Engineer: The chemical problem here is a target face that is mostly greasy beta-strand, with polar backbone groups exposed and charged residues close by. A small binder has to cover the grease without leaving those polar groups unsatisfied. The target is an O-methyltransferase from Acidobacteriota, and the chain shown may be only one domain of it.

Target sequence: MIDQVEGDFDIVFNDVDKHYCPEVFRKAAGRIRVGGLLVTDNVLWSGRVADASVRDRDTTAIRSFNKMLFADERFYATIIPLRDGVAIGLRVQ

Starting binder, a 64-residue minibinder: MLIIEKNGYRLEVDEDVDEDGNPILDYTLEDPDGETASDSLSASDPSSRQLYFFRLMIEVIASQ

This is the structural model for those sequences.
């Protein structure tokens, strides 16, 4: 799916099952052109990502994804706390 | 201050400083039902790139 996106900037929607989010980030981040956007829905996961006692596979993957995105110097990012959280990362380098 | 509206969504962005004096951007996004979300971002990137970021943000959110 990601392999078919073209243009002056790419908007990549990361809409896979949540346990795949970190792998999708690793594969897609370098293919998003500078000025392109990575969009990931449901990144607050009904608040479970903030609750350290919740350790299921999906919640753990979302935490890892959020950490990866915000640690990556190639991205300028925010999580919009509307609905169930939308992470928006702009490729800046 | 930047204000962008699209499809009933409203995004407002203001420049501010944190408690340590570091520049930040505060944003508030309101959906068509009046529900709001707010956060702050570092203002470390060139301002034109940050304006572009917020324009893209509302385009993405308002088209879903």

What does the binder place against that face?

Analyst: Mostly one helix and two strands. Binder F53, on helix 1, lies against target Y76, T78, I88 and L90. Further along that helix, L56 covers target F9 and L37, while I61 meets I80 and V86. On the binder's strands, Y27 hydrogen-bonds to target T78 and L41 rests on Y76 and T78. Every structure here, and every gain, loss or neutral result, is a computational estimate and not a measurement, so whether any of these designs really binds is unknown.

Engineer: Start with the helix, then. What does the mutation F53N do?

Analyst: It scores below the starting design, which remains the incumbent. F53 touches four target residues, Y76, T78, I88 and L90. The model finds no reliable placement for N53, so its contacts can't be read. A likely reason is that a small polar amide is a poor substitute for an aromatic ring on a greasy patch.

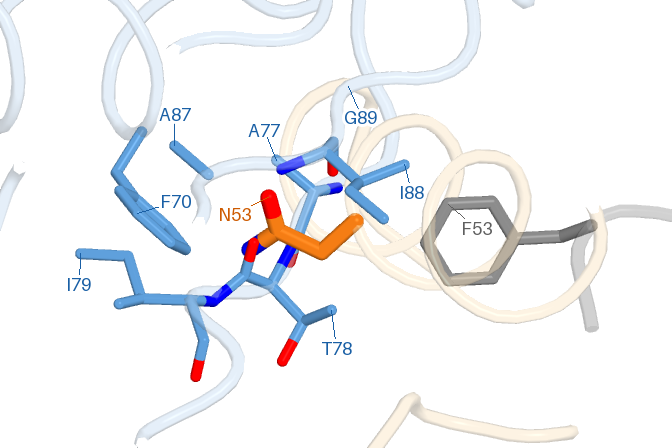
F53N laid onto the earlier design's pose, with the old side chain in gray, the new one in orange and target residues including T78 and I88 in blue. These views use one predicted model apiece and draw its polar contacts as dashes; the description keeps to bonds found in a majority of the models.

Engineer: Next, two strand mutations together: Y27E and L41A.

Analyst: Predicted affinity decreases sharply, and the incumbent stays. Y27 hydrogen-bonds to target T78 and also lies against it, while L41 covers Y76 and T78. Neither replacement can be placed with confidence. Losing an aromatic ring and a larger greasy side chain together probably hurts, but this variant can't divide the blame.

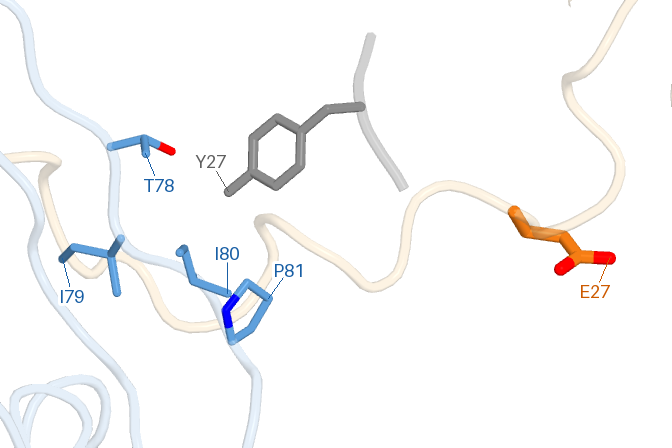
Y27E laid onto the earlier design's pose, near target T78, I79, I80 and P81.

Engineer: R49Q, at the start of the helix's contact surface?

Analyst: The predicted effect is strongly negative, so the incumbent is unchanged. R49's side chain hydrogen-bonds to the backbone of target V92 and rests against that residue. Q49 has no dependable modelled position. Glutamine is shorter and uncharged, so it may not replace arginine's reach, though the model can't show what it does instead.

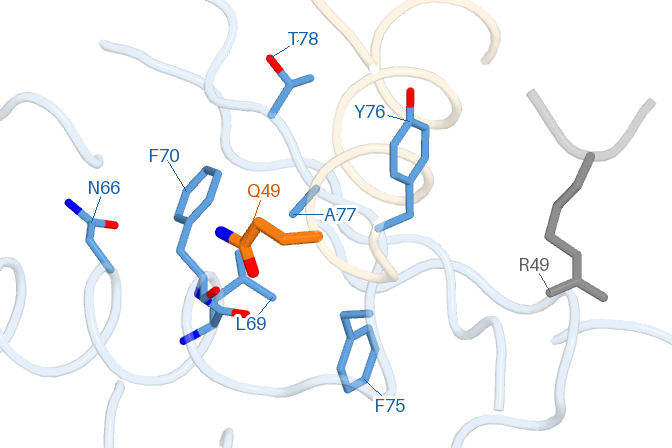
R49Q laid onto the earlier design's pose, with target residues including F75, Y76 and T78.

Engineer: Now D39N on strand 4 with I61M on the helix.

Analyst: This pair is superior by the score and becomes the incumbent. D39 only grazes target T78 and I79; N39 hydrogen-bonds through its side chain to the backbone of I79 and touches P81. M61 keeps I61's contacts with I80 and V86 and adds L82. Elsewhere, R49 loses its hydrogen bond to V92. The new contacts plausibly outweigh that loss, but the two mutations aren't separated.

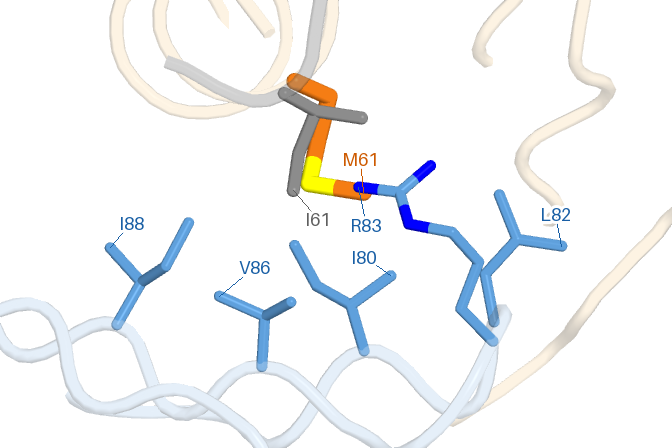
I61M beside target I80, L82, R83, V86 and I88.

Engineer: L56A, then, as a single mutation on that background?

Analyst: It is expected to enhance affinity, and it is carried forward. In the incumbent, L56 touches target L37; A56 touches both L37 and F9. Binder E59 also gains contact with F9. The smaller side chain may let the helix settle closer to the target here, so less bulk need not mean less contact.

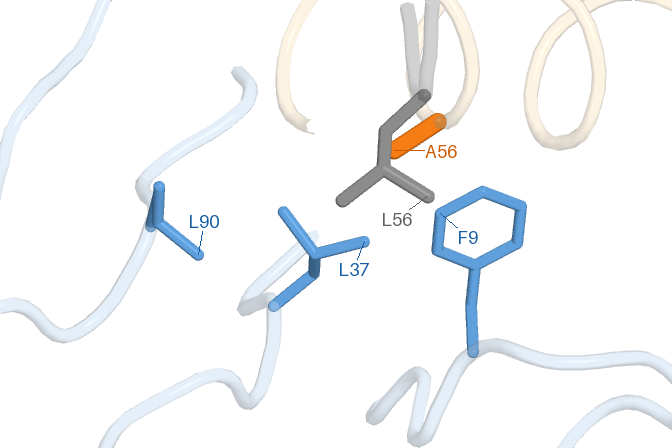
L56A beside target F9, L37 and L90.

Engineer: Two polar-to-greasy mutations: D45L in a loop and R49L on the helix.

Analyst: Predicted affinity increases, making this the new incumbent. D45 has no steady target contact, whereas L45 reaches Y76. R49 touches L90 and V92; L49 keeps only L90. By this stage arginine has already lost its hydrogen bond to V92, so there is less to give up than there was for R49Q. Leucine plausibly suits these greasy neighbors, though the pair shares the credit.

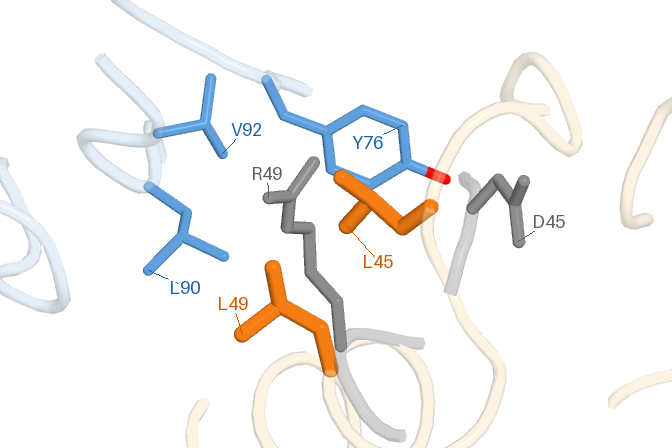
R49L and D45L beside target Y76, L90 and V92.

Engineer: What about N39G together with A56T?

Analyst: The variant scores far below the incumbent and is dropped. N39 holds the backbone of target I79 with a side-chain hydrogen bond, and A56 sits against F9 and L37. Neither new residue has a trustworthy pose. Glycine has no side chain with which to make N39's bond, which may be part of the problem; A56T's share is unknown.

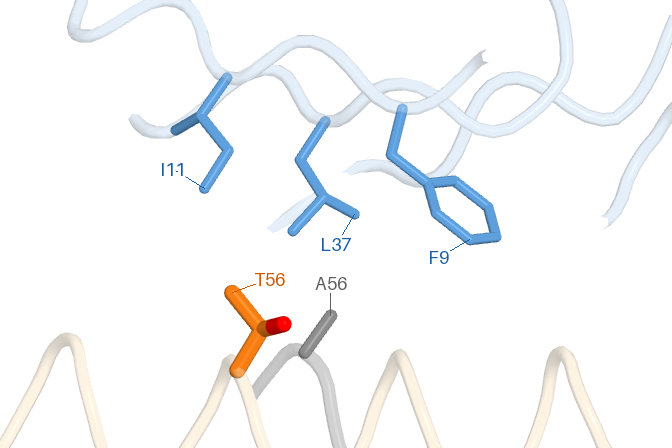
A56T beside target F9, I11 and L37.

Engineer: Back to the helix's aromatic residue, with F53E.

Analyst: It is far inferior by the score, and the incumbent holds. F53 still covers target Y76, T78, I88 and L90, and the model can't settle E53 against them. A negative charge is likely to be costly among mostly greasy neighbors.

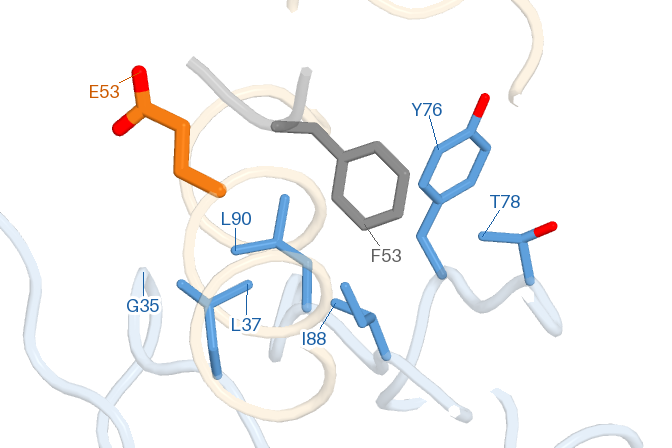
F53E laid onto the earlier design's pose, near target L37, Y76, T78, I88 and L90.

Engineer: A37G, on strand 4, removes just a methyl group.

Analyst: The predicted effect is positive, and G37 joins the incumbent. Yet the contacts point the other way: A37 rests on target P81 and L82, G37 merely skims them, and binder V60 loses its contact with I88. The listed contacts don't explain the gain.

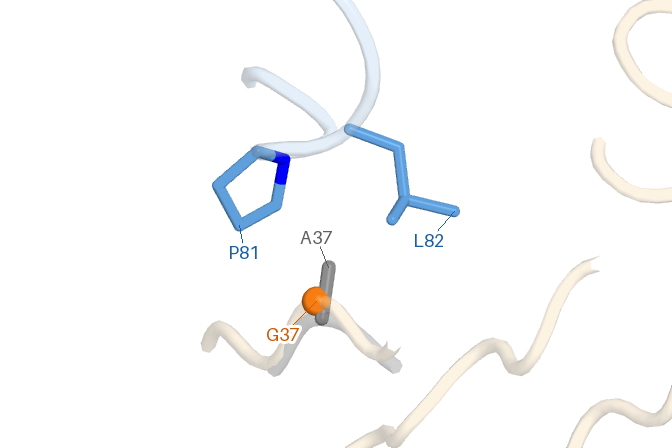
A37G beside target P81 and L82.

Engineer: Then the opposite change in size at that position, G37Y, along with A56V.

Analyst: Predicted affinity falls a long way, so G37 and A56 stay. G37 has only slight contact with target P81 and L82, while A56 touches F9 and L37. The model offers no confident placement for either replacement. Both add bulk, which may not fit, but the variant doesn't show which one matters.

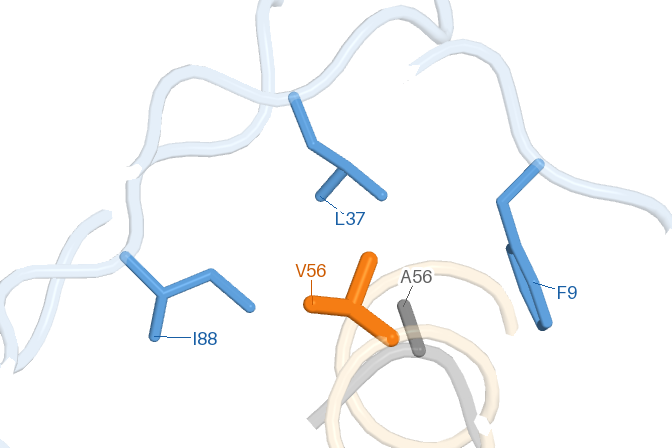
A56V laid onto the earlier design's pose, near target F9, L37 and I88.

Engineer: T36L on strand 4 and M61L on the helix?

Analyst: Together they are expected to reduce affinity, and the incumbent remains. Position 36 has the same faint contact with target P81 and L82 before and after. M61 spans I80, L82 and V86, but L61 keeps only I80. There are gains elsewhere: F53 reaches L37, M57 reaches I88, and Q64 hydrogen-bonds to R83. Methionine's longer side chain may cover this patch better, though the pairing leaves that unproven.

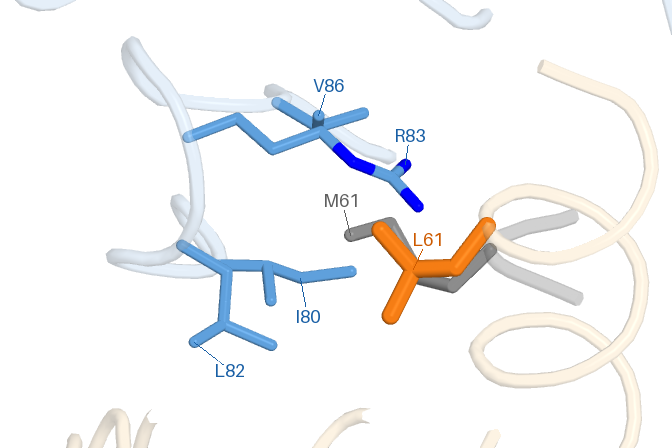
M61L beside target I80, L82, R83 and V86.

Engineer: E35V and S38K, both on strand 4.

Analyst: This variant scores level with the incumbent, which is kept. E35 only brushes target L82, while V35 makes fuller contact with it. Position 38 stays at the fringe of P81 as either serine or lysine. A modest extra contact at the edge may simply count for little.

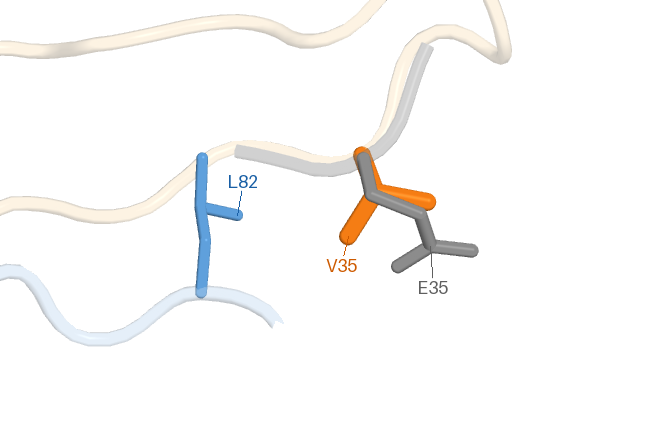
E35V beside target L82.

Engineer: L25A on strand 3, with A56V again.

Analyst: The pair is inferior by the score and isn't carried forward. L25 has a marginal contact with target Y76 that A25 loses. V56 keeps L37 but gives up F9, and binder Y52 loses its hydrogen bond to the backbone of G35. Q50 gains a hydrogen bond to Y76, and M57 gains contacts with T78 and I88. The losses seem to outweigh those gains, without showing which mutation is responsible.

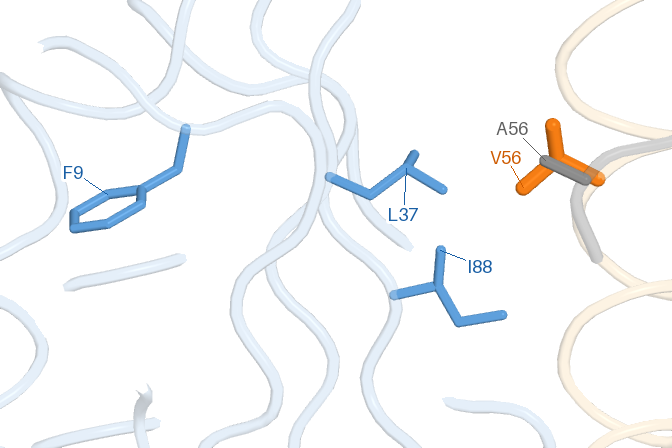
A56V beside target F9, L37 and I88.

Engineer: Y52I, by itself?

Analyst: Predicted affinity decreases, so Y52 stays. Its ring touches target F9 and L90, and its side chain hydrogen-bonds to the backbone of G35. I52 retains only F9. Binder L49 also loses L90, while M57 gains I88. Isoleucine can cover grease but can't make tyrosine's side-chain hydrogen bond, a plausible reason for the drop.

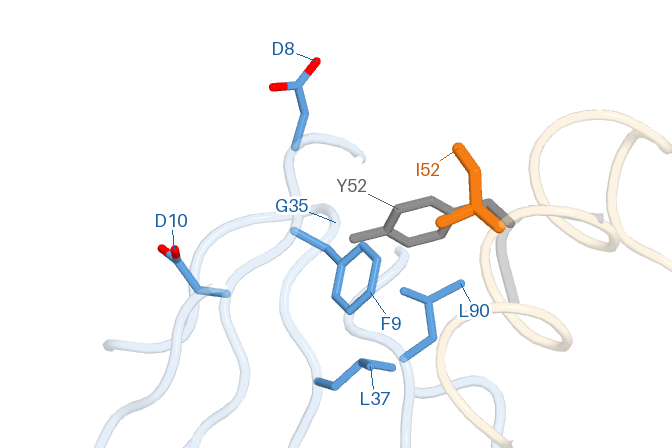
Y52I beside target residues including F9, G35, L37 and L90.

Engineer: L45M and F53W both keep the surface greasy.

Analyst: Even so, the variant scores far below the incumbent. M45 keeps L45's contact with target Y76 and adds L90. W53 keeps all of F53's contacts and adds L37 and A77. Binder M57 and V60 also gain I88. More contact comes with a much worse prediction, so the contacts don't explain this result. Tryptophan's extra bulk may carry a cost they don't reveal.

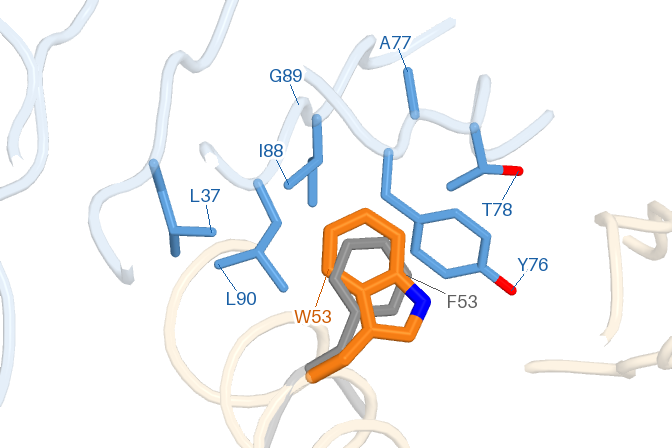
F53W beside target residues including L37, Y76, T78, I88 and L90.

Engineer: And S38L with F53A?

Analyst: The predicted effect is strongly negative, and the incumbent stands. S38 lies at the edge of target P81, whereas F53 covers Y76, T78, I88 and L90. Neither new side chain is placed reliably. Alanine is greasy but too small to cover what phenylalanine does, a likely contributor, though S38L may matter too.

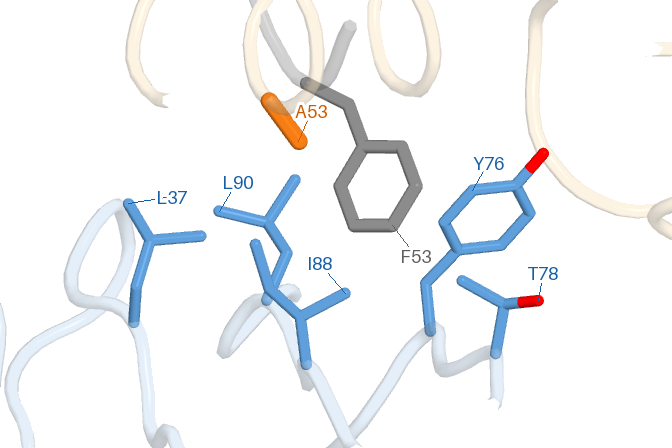
F53A laid onto the earlier design's pose, near target L37, Y76, T78, I88 and L90.

Engineer: L41F on strand 4, plus M61T on the helix.

Analyst: This one is expected to reduce affinity greatly, so neither mutation is kept. F41 holds the same target residues as L41, Y76 and T78. M61 gives up I80, L82 and V86; at T61 there is instead a backbone hydrogen bond to R83. The whole pose also shifts. Losing methionine's greasy coverage fits the drop, but the shift and the second mutation blur the cause.

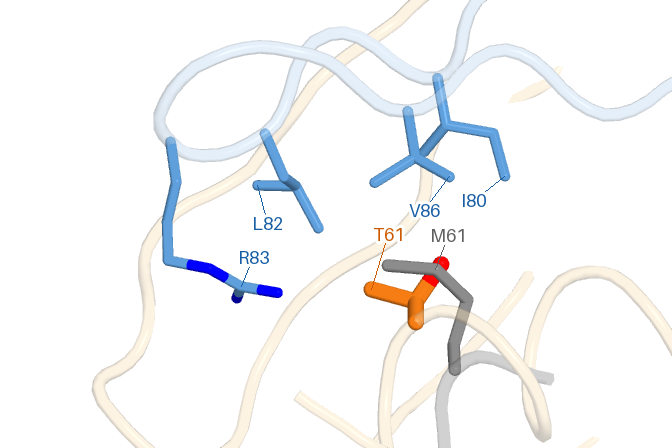
M61T beside target I80, L82, R83 and V86.

Engineer: Finally, L29I on strand 3 and E59D on the helix.

Analyst: By the score they are inferior to the incumbent, which stays as it is. I29 still rests on target L82, as L29 does. E59 touches F9 despite sitting near the like-charged E6, and D59 has no steady contact. Aspartate's shorter side chain may explain that lost contact, but the pair doesn't isolate its effect.

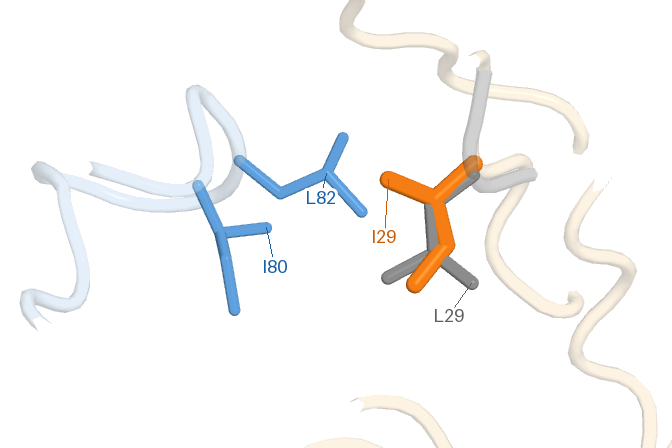
L29I beside target I80 and L82.

Engineer: So which design finishes best, and what separates it from the start?

Analyst: The incumbent carrying A37G, D39N, D45L, R49L, L56A and I61M. It scores far above the starting design, and its interface is modelled with confidence.

Final binder: MLIIEKNGYRLEVDEDVDEDGNPILDYTLEDPDGETGSNSLSASLPSSLQLYFFRAMIEVMASQ

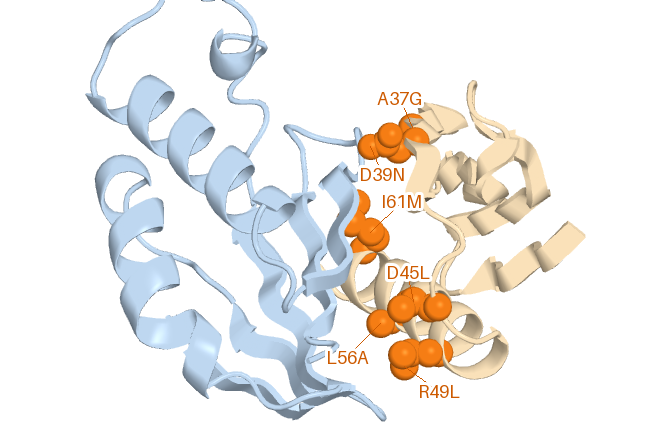
The whole final complex, with the target in pale blue, the binder in pale orange and the side chains that differ from the start as orange spheres.

Engineer: What does this target want from a binder?

Analyst: The predictions favor a greasy helix face with a few well-placed polar groups. Position 53 is the clearest: keep phenylalanine against target Y76, T78, I88 and L90. Asparagine and glutamate each fail there alone, while alanine and tryptophan fail in pairs. Keep tyrosine at 52, where it combines ring contact with a hydrogen bond to the backbone of G35.

At 56, favor alanine beside F9 and L37. It beats leucine on its own, while valine and threonine appear only in losing pairs. Methionine at 61 suits I80, L82 and V86, though every test there is paired. Leucine at 45 and 49 is favored as a pair, near Y76 and L90.

On the strands, asparagine at 39 can hold the backbone of I79, and Y27 and L41 look worth keeping around T78, with less certainty because their changes are paired. Glycine at 37 is favored over alanine for reasons the contacts don't show.

Avoid putting charge or small polar groups at 53, and don't assume that more contact means a better prediction. Edge positions 35 and 38 tolerate valine and lysine together, with no predicted benefit.